# Nanobody variants against a DUF6894 protein

The target is a DUF6894 domain-containing protein from *Microvirga aerophila*.

Target sequence: MPQYEFYFRHNDKRVKYPRNLNLPGTDAAHAVALKLARALIKASPFWTDLSAEARNAFMVEIIDEAGQLVLSLPFIEAEGTVLRPN

Starting nanobody, numbered sequentially along the chain: QVQLQESGGGLVQPGGSLRLSCAASGFTFRDHIMSWVRQAPGEGREWVSVITPNGVMKYYVDSVKGRFTIARDNVKNTLYLLMDSLKSDDTAVYYCAKLEVDDDFMITVYWGQGTQVTVSS

Here is the predicted structure of the unmutated complex.
Amino acid sequence: MPQYEFYFRHNDKRVKYPRNLNLPGTDAAHAVALKLARALIKASPFWTDLSAEARNAFMVEIIDEAGQLVLSLPFIEAEGTVLRPN
Amino acid sequence: QVQLQESGGGLVQPGGSLRLSCAASGFTFRDHIMSWVRQAPGEGREWVSVITPNGVMKYYVDSVKGRFTIARDNVKNTLYLLMDSLKSDDTAVYYCAKLEVDDDFMITVYWGQGTQVTVSS
């Protein structure tokens, strides 16, 4: 299965999520990015203090084995998406 | 096992400064988001500041912005909170917290024992 790297980006700064994941494709990587964004929103009490403009600046970036950015997911899309717990 | 030990609290006058430290062991410190949380008497816990594993992104509750600085030393496995221009409203027990994303992408928070900060006129 292809390996994906996940980064958390705020404006021009980013931090790597420490686990690389082997997933069957970009749809699966997208589902993981939604879970990661949702988990970080729940763990980030500063999130509710942010303006809508500031919230829109947080992204999860997905990098494939070739080093290409295959998806960039705004955290606000995880906020507006109903995810199952677990 | 995760161990977090806070120190550096004390009694200080308004306008004073303190540096809090949190010695971390039992995990790979440089891989984890770290946070300071405080609890004033009779109140719930309030987040104060968050820092990313590499130290690049730092966030603060509005009431402490410009006065407090979060920092980490990934060689010494130590988290810091530099507190300037202290006010009576800053009186609380301050806790070091480790945030972990588990294999199910759930957040687990580990807490230290806390260090008392008292700002009195």
């Amino acid at each position: 299965m292809p390996q994906y790297e996940f980064y958390f980006r705020h404006n021009d700064k980013r931090v790597k999520y420490p686990r690389n994941l082997n997933l069957p494709g970009t749809d699966a990587a997208h589902a993981v990015a939604l879970k990661l964004a949702r988990a970080l929103i729940k763990a980030s009490p500063f999130w509710t203090d942010l303006s809508a403009e500031a919230r829109n600046a947080f992204m999860v970036e997905i990098i494939d084995e070739a080093g290409q950015l295959v998806l960039s997911l705004p955290f606000i899309e995880a906020e507006g998406t109903v995810l199952r717990p677990n | 096992q995760v161990q977090l030990q806070e120190s550096g609290g004390g009694l200080v006058q308004p306008g004073g400064s303190l540096r809090l430290s949190c010695a971390a062991s039992g995990f790979t410190f440089r891989d984890h988001i770290m946070s300071w949380v405080r609890q004033a008497p009779g109140e719930g816990r309030e987040w104060v500041s968050v820092i990313t594993p590499n130290g690049v992104m730092k966030y603060y509750v509005d009431s402490v912005k410009g006065r407090f600085t979060i920092a980490r030393d990934n060689v010494k496995n130590t988290l810091y909170l530099l507190m300037d221009s202290l006010k009576s409203d800053d009186t609380a027990v301050y806790y070091c917290a480790k945030l972990e994303v588990d294999d199910d992408f759930m957040i687990t928070v580990y807490w230290g024992q806390g260090t008392q900060v008292t700002v009195s006129s």

Every verdict on binding, like every structure, comes from prediction rather than measurement.

## 1. L99D and D104G

In the binder's CDR3 loop, L99 rests against target A43, while D104 has no steady partner. Assuming L99D and D104G are introduced, is binding predicted to drop?

Yes, it is predicted to drop, and the starting design remains the running best. The variant cannot be placed reliably on the target. A charge beside alanine or a floppier loop could be responsible, but the two are not separated here.

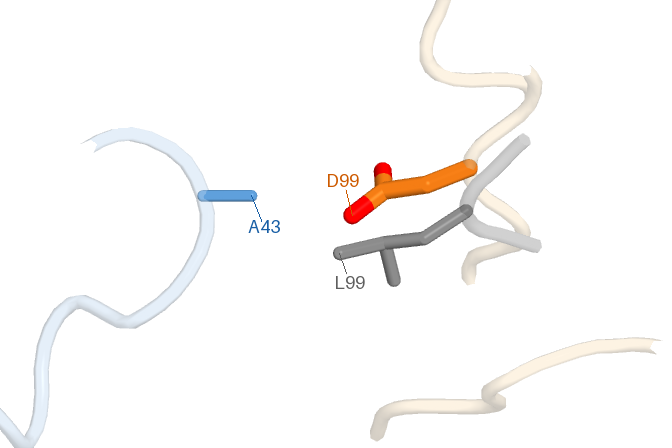
L99D overlaid on the earlier pose, with the old side chain in gray, the new one in orange and target A43 in blue. These views use one predicted model apiece and draw its polar contacts as dashes; only those that persist from model to model count as bonds in the text.

## 2. M57G

Binder M57, in CDR2, lies along target strand residues K13, R14 and V15. Does M57G leave predicted affinity intact?

No, predicted affinity falls, and no dependable binding arrangement emerges. Glycine has no side chain to cover the strand, and it may also loosen the loop.

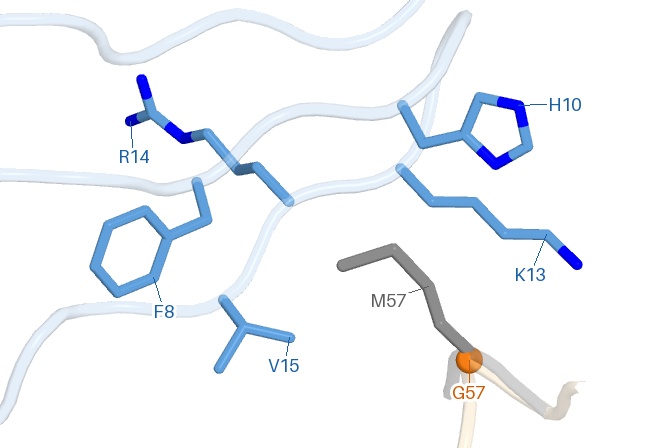
M57G overlaid on the earlier pose, near target F8, H10, K13, R14 and V15.

## 3. Y59N and L99V

Binder Y59, in CDR2, hydrogen-bonds to target H10 and presses against H10, F46 and F58, while binder L99 meets target A43. With Y59N and L99V, is modelled binding tightened or loosened?

Loosened, by the look of the prediction, with the new contacts uncertain. Both side chains shrink, so lost packing is plausible at either site.

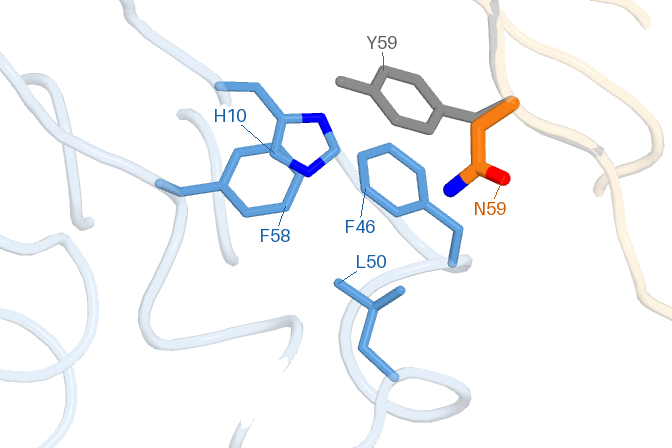
Y59N overlaid on the earlier pose, among target H10, F46, L50 and F58.

## 4. I107Y

Binder I107, in CDR3, touches A39 on a target helix. If I107Y is made, is binding predicted to drop?

No, it is predicted to rise, and I107Y joins the running best. The tyrosine lies against target K42 and A43, while binder V101 picks up target A39. The benefit may come from how the loop settles as much as from the ring itself.

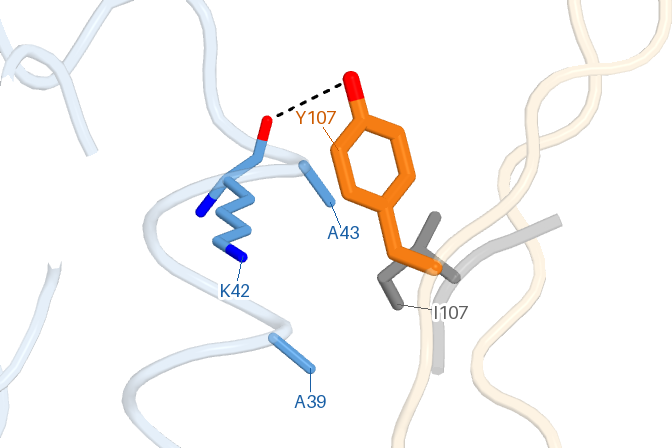
I107Y beside target A39, K42 and A43.

## 5. D102I

Binder D102, in CDR3, only grazes target Y17 and R19. Does computed affinity survive D102I intact?

No, computed affinity drops sharply, and the binder's placement becomes unreliable. Such faint contacts do not explain the loss. Aspartate might help shape the loop or suit a position facing water.

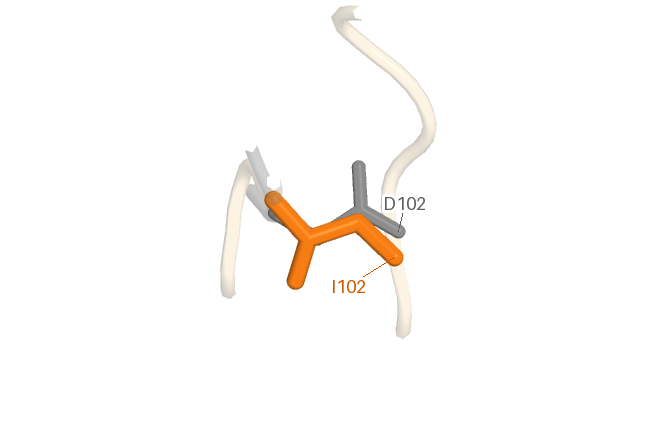
D102I, with no target residue close enough to be drawn.

## 6. Y59M

Binder Y59 holds its hydrogen bond to target H10 and its ring against target F46 and F58. Does Y59M tighten or loosen predicted binding?

It loosens predicted binding greatly, leaving no trustworthy model of the complex. Methionine is hydrophobic but has neither ring nor hydroxyl, which suggests that nonpolar bulk alone is not enough.

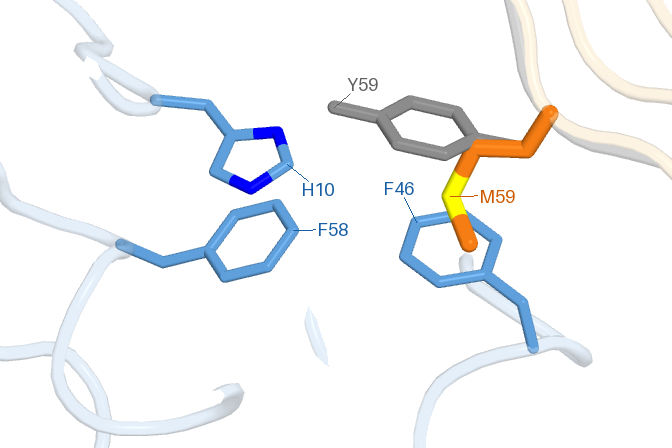
Y59M overlaid on the earlier pose, near target H10, F46 and F58.

## 7. D103W

Binder D103, in CDR3, forms a salt bridge with R19 in a target loop. Suppose D103W is introduced: is binding predicted to drop?

Yes, it is predicted to drop steeply, and where the tryptophan would sit is unclear. The likely cost is the lost charge pair, perhaps compounded by a much bulkier side chain.

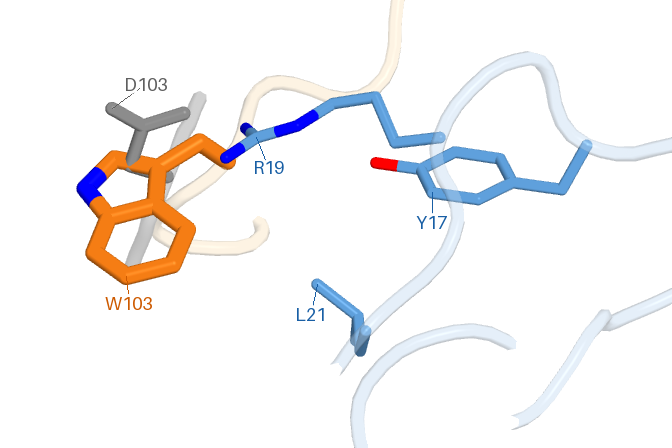
D103W near target Y17, R19 and L21.

## 8. P53S and Y59L

In CDR2, binder P53 touches target V15, and binder Y59 engages target H10, F46 and F58. Do P53S and Y59L leave expected affinity intact?

No, expected affinity is far lower, and the docking is uncertain. Serine may relax a turn that proline stiffens, and leucine cannot supply tyrosine's hydrogen bond. This pair alone cannot apportion the loss.

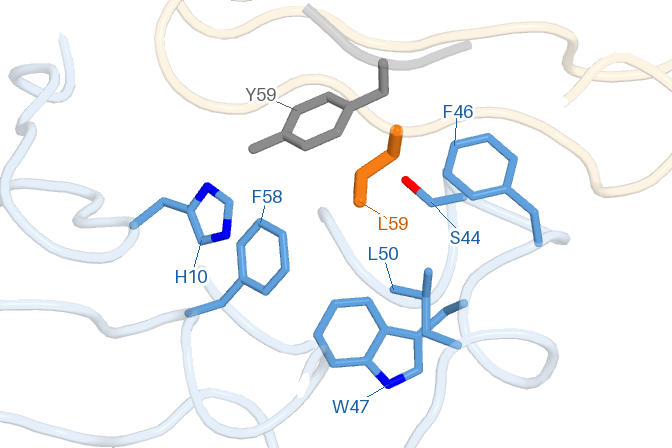
Y59L among target H10, S44, F46, W47, L50 and F58.

## 9. M57I and D102E

Binder M57 covers target H10, K13, R14 and V15, while binder D102 brushes target Y17 and R19. With M57I and D102E, is modelled binding tighter or looser?

Much looser, according to the prediction, which offers no firm geometry. Both mutations look conservative, yet isoleucine branches near the backbone and glutamate carries its charge farther out. Either change of shape could spoil the fit.

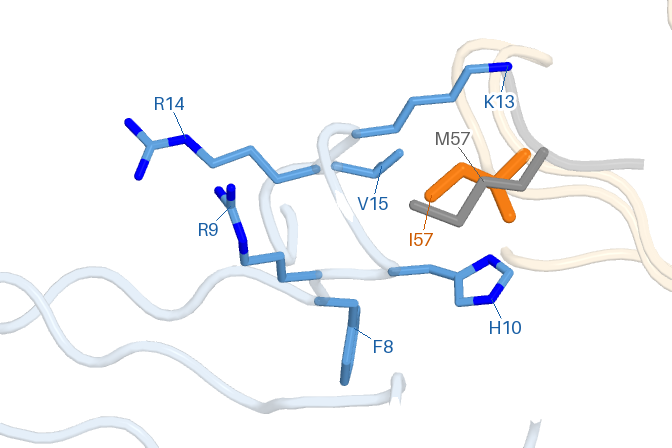
M57I beside target F8, R9, H10, K13, R14 and V15.

## 10. F105Y

Binder F105, in CDR3, nestles against target Y17 and helix residues V32, K35 and L36. Assuming F105Y is made, is binding predicted to drop?

Yes, a large drop is predicted, without a credible bound position. The only addition is a hydroxyl, which probably lacks room or a hydrogen-bond partner in this largely nonpolar patch.

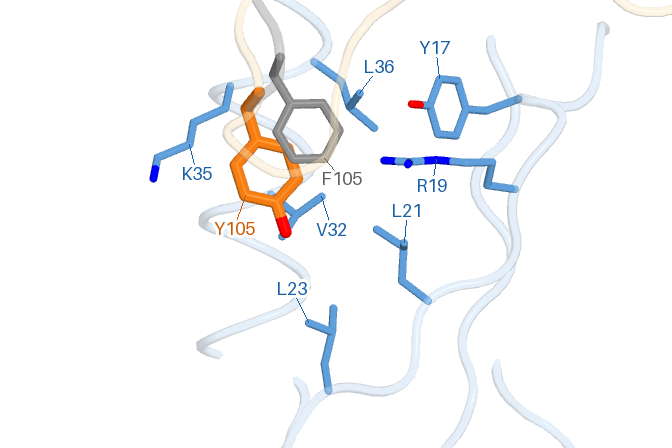
F105Y among target Y17, R19, L21, L23, V32, K35 and L36.

## 11. Y59L

Binder Y59 sits against target H10, F46 and F58, hydrogen-bonded to the histidine. Does Y59L by itself preserve predicted affinity?

No, predicted affinity falls heavily, and the leucine's contacts cannot be assigned. Y59L therefore suffices for a large loss without P53S. A branched aliphatic group seems a poor substitute for a flat ring with a polar tip.

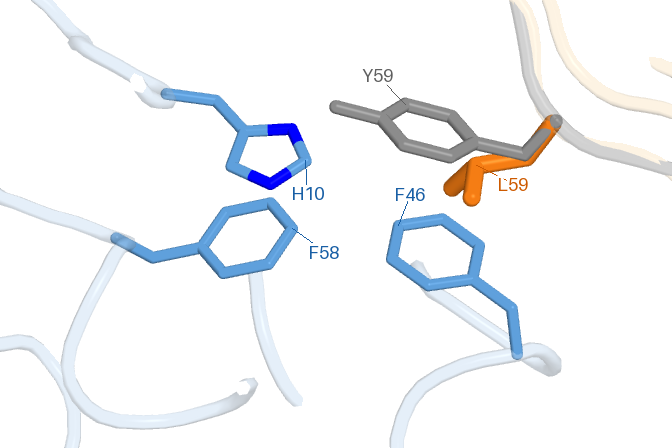
Y59L overlaid on the earlier pose, beside target H10, F46 and F58.

## 12. V56I and V101W

Binder V56, in CDR2, touches target K13, and binder V101, in CDR3, touches target A39. Do V56I and V101W tighten or loosen computed binding?

They loosen it greatly in the computation, and the complex is poorly defined. Tryptophan's double ring may be too large for the space beside the helix, although V56I could also contribute.

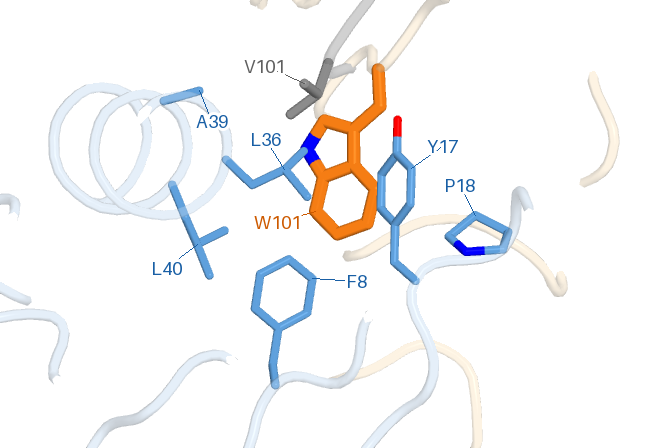
V101W among target F8, Y17, P18, L36, A39 and L40.

## 13. T52F

Binder T52, in CDR2, contacts target V15. If T52F is introduced, is binding predicted to drop?

No, it is predicted to rise substantially, and T52F is carried forward alongside I107Y. The ring keeps target V15 and reaches F8, F46 and F58, apparently filling an aromatic hollow that threonine cannot span.

Nearby, binder I33 gains target L40, binder Y59 gains target L50, and binder M57 trades target H10 for F58.

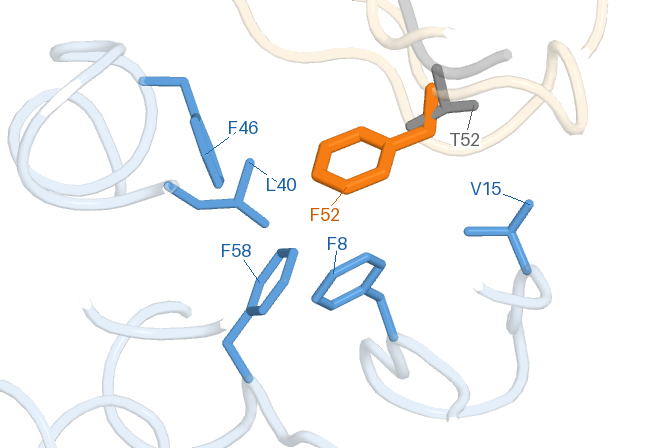
T52F among target F8, V15, L40, F46 and F58.

## 14. Y59N

Binder Y59 now touches target H10, F46, L50 and F58 and retains its hydrogen bond. Does Y59N leave modelled affinity intact?

No, modelled affinity plunges, with no convincing fit to the target. Asparagine can form hydrogen bonds, but it is probably too short and polar to replace the ring, even with binder F52 in place.

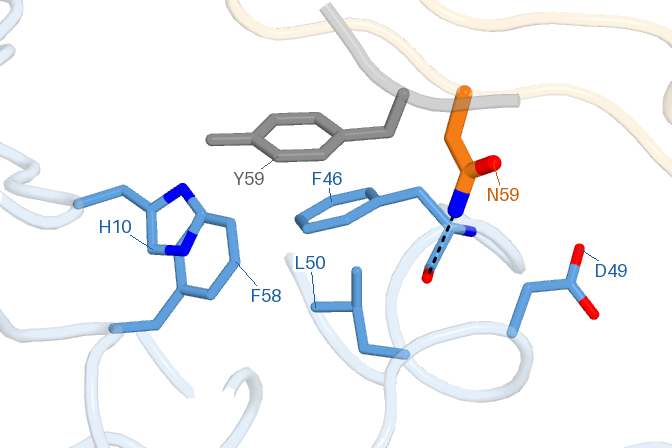
Y59N near target H10, F46, D49, L50 and F58.

## 15. Y59F and Y107R

Binder Y59 hydrogen-bonds to target H10 amid F46, L50 and F58, while binder Y107 leans on target K42 and A43. With Y59F and Y107R, is predicted binding tightened or loosened?

Loosened a great deal, the prediction suggests, and neither new side chain can be located with confidence. Phenylalanine keeps the ring but forfeits the hydrogen bond, while arginine brings positive charge toward target K42. Either or both might account for the result.

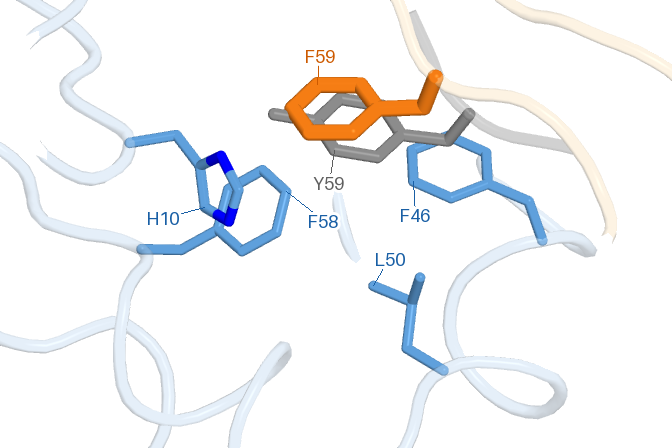
Y59F beside target H10, F46, L50 and F58.

## 16. Y107G

Binder Y107 lies against target K42 and A43. Suppose Y107G removes that side chain: is binding predicted to drop?

No, it is predicted to stay about level, and the running best keeps its tyrosine. Glycine merely skims target A39 and A43. The ring thus seems dispensable in this design, perhaps because binder F52 now helps secure the interface.

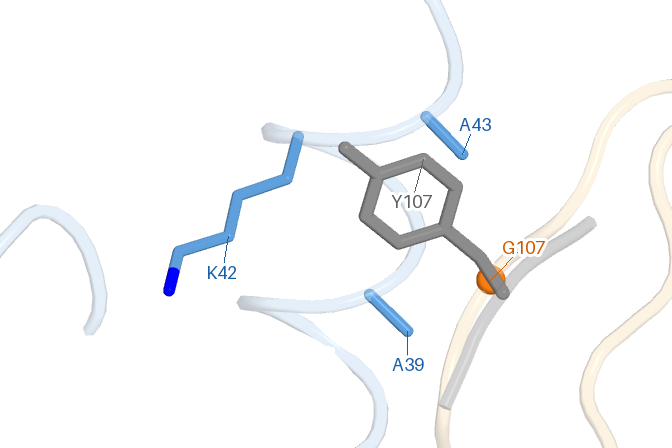
Y107G near target A39, K42 and A43.

## 17. V101F and Y107I

Binder V101 meets target A39, and binder Y107 meets target K42 and A43. Do V101F and Y107I leave predicted affinity unchanged?

No, predicted affinity increases, and both mutations enter the running best. Binder F101 reaches target F8, Y17, L36, A39 and L40, while the restored I107 covers target A39, L40 and A43. Binder F105 gains contact with target Y17, and binder L99 loses target A43.

The broad reach of F101 is a plausible cause, but neither mutation is tested alone on this design.

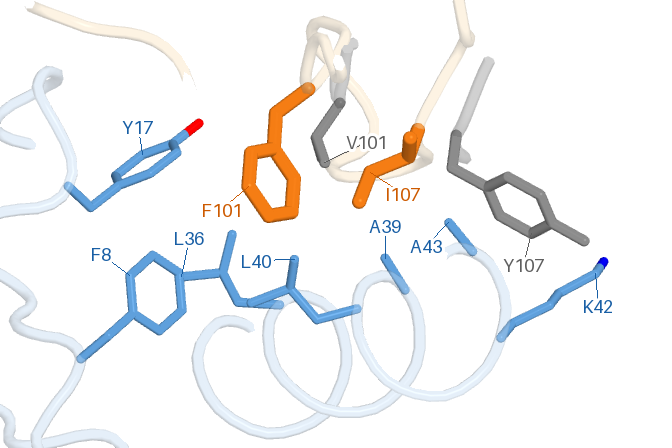
V101F and Y107I with target F8, Y17, L36, A39, L40, K42 and A43.

## 18. L99N

Binder L99 now makes only glancing contact with target L40 and S44. Is computed binding tightened or loosened by L99N?

Loosened, going by the computation. Asparagine finds no lasting partner on the target. So little contact is lost that the cause may be indirect, such as leucine supporting the shape of CDR3.

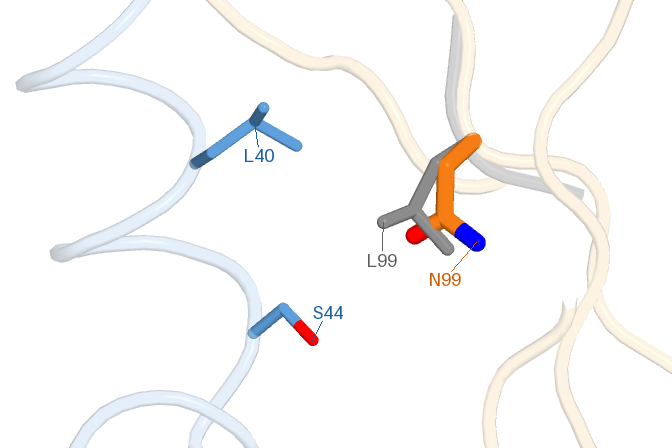
L99N near target L40 and S44.

## 19. F52L

Binder F52 sits among target F8, V15, L40, F46 and F58. Assuming F52L is introduced, is binding predicted to drop?

Yes, it is predicted to drop a long way. Leucine retains only target V15, and binder Y59 loses target L50. Like threonine, leucine appears too small to reach the target's phenylalanines.

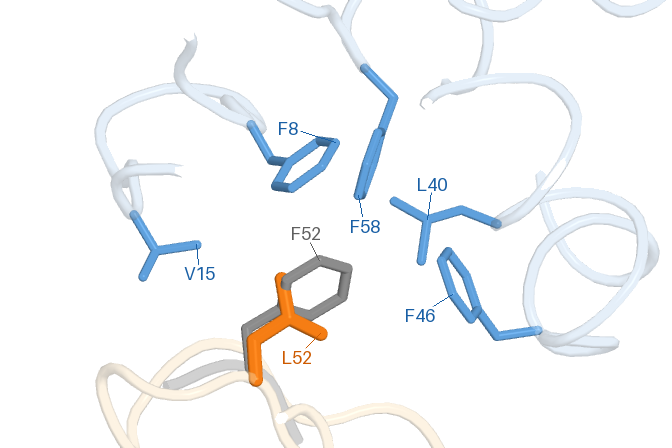
F52L among target F8, V15, L40, F46 and F58.

## The best design and what the target wants

The best design overall is variant 17, predicted to bind far better than the start, with a confidently modelled interface. It differs from the start by T52F and V101F, since position 107 returns to isoleucine.

Final sequence: QVQLQESGGGLVQPGGSLRLSCAASGFTFRDHIMSWVRQAPGEGREWVSVIFPNGVMKYYVDSVKGRFTIARDNVKNTLYLLMDSLKSDDTAVYYCAKLEFDDDFMITVYWGQGTQVTVSS

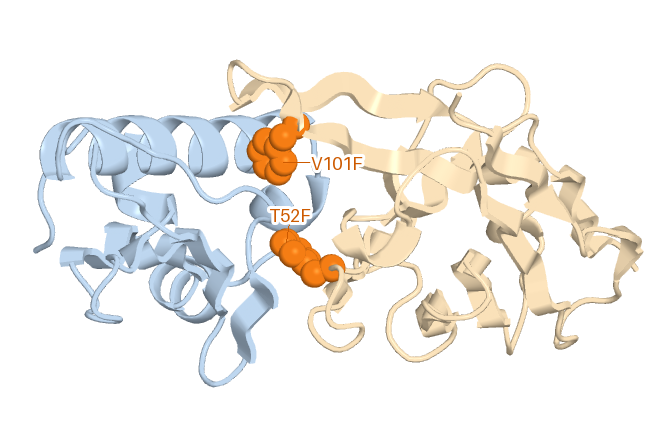
The whole final complex, with the target in pale blue, the binder in pale orange and the T52F and V101F side chains as orange spheres.

The predictions favor aromatic side chains on the hydrophobic surface formed by the target's strands and helices. In CDR2, they favor phenylalanine at 52, against target F8, F46 and F58, and tyrosine at 59, which combines ring packing with a hydrogen bond to target H10. Methionine at binder 57 suits the adjoining strands.

In CDR3, they favor phenylalanine at 105, against target V32 and L36, and probably at 101, although that evidence comes from a paired change. Aspartate is preferred at binder 103, opposite target R19. Binder L99 and D102 are worth keeping despite their scant contacts, while position 107 is more tolerant.

The predictions argue against shrinking binder positions 52, 57 or 59, adding a hydroxyl at 105, making 99 polar, or exchanging the aspartates at 102 and 103 for hydrophobic residues. Tryptophan at 101 and arginine at 107 also deserve caution, though each is seen only alongside another mutation.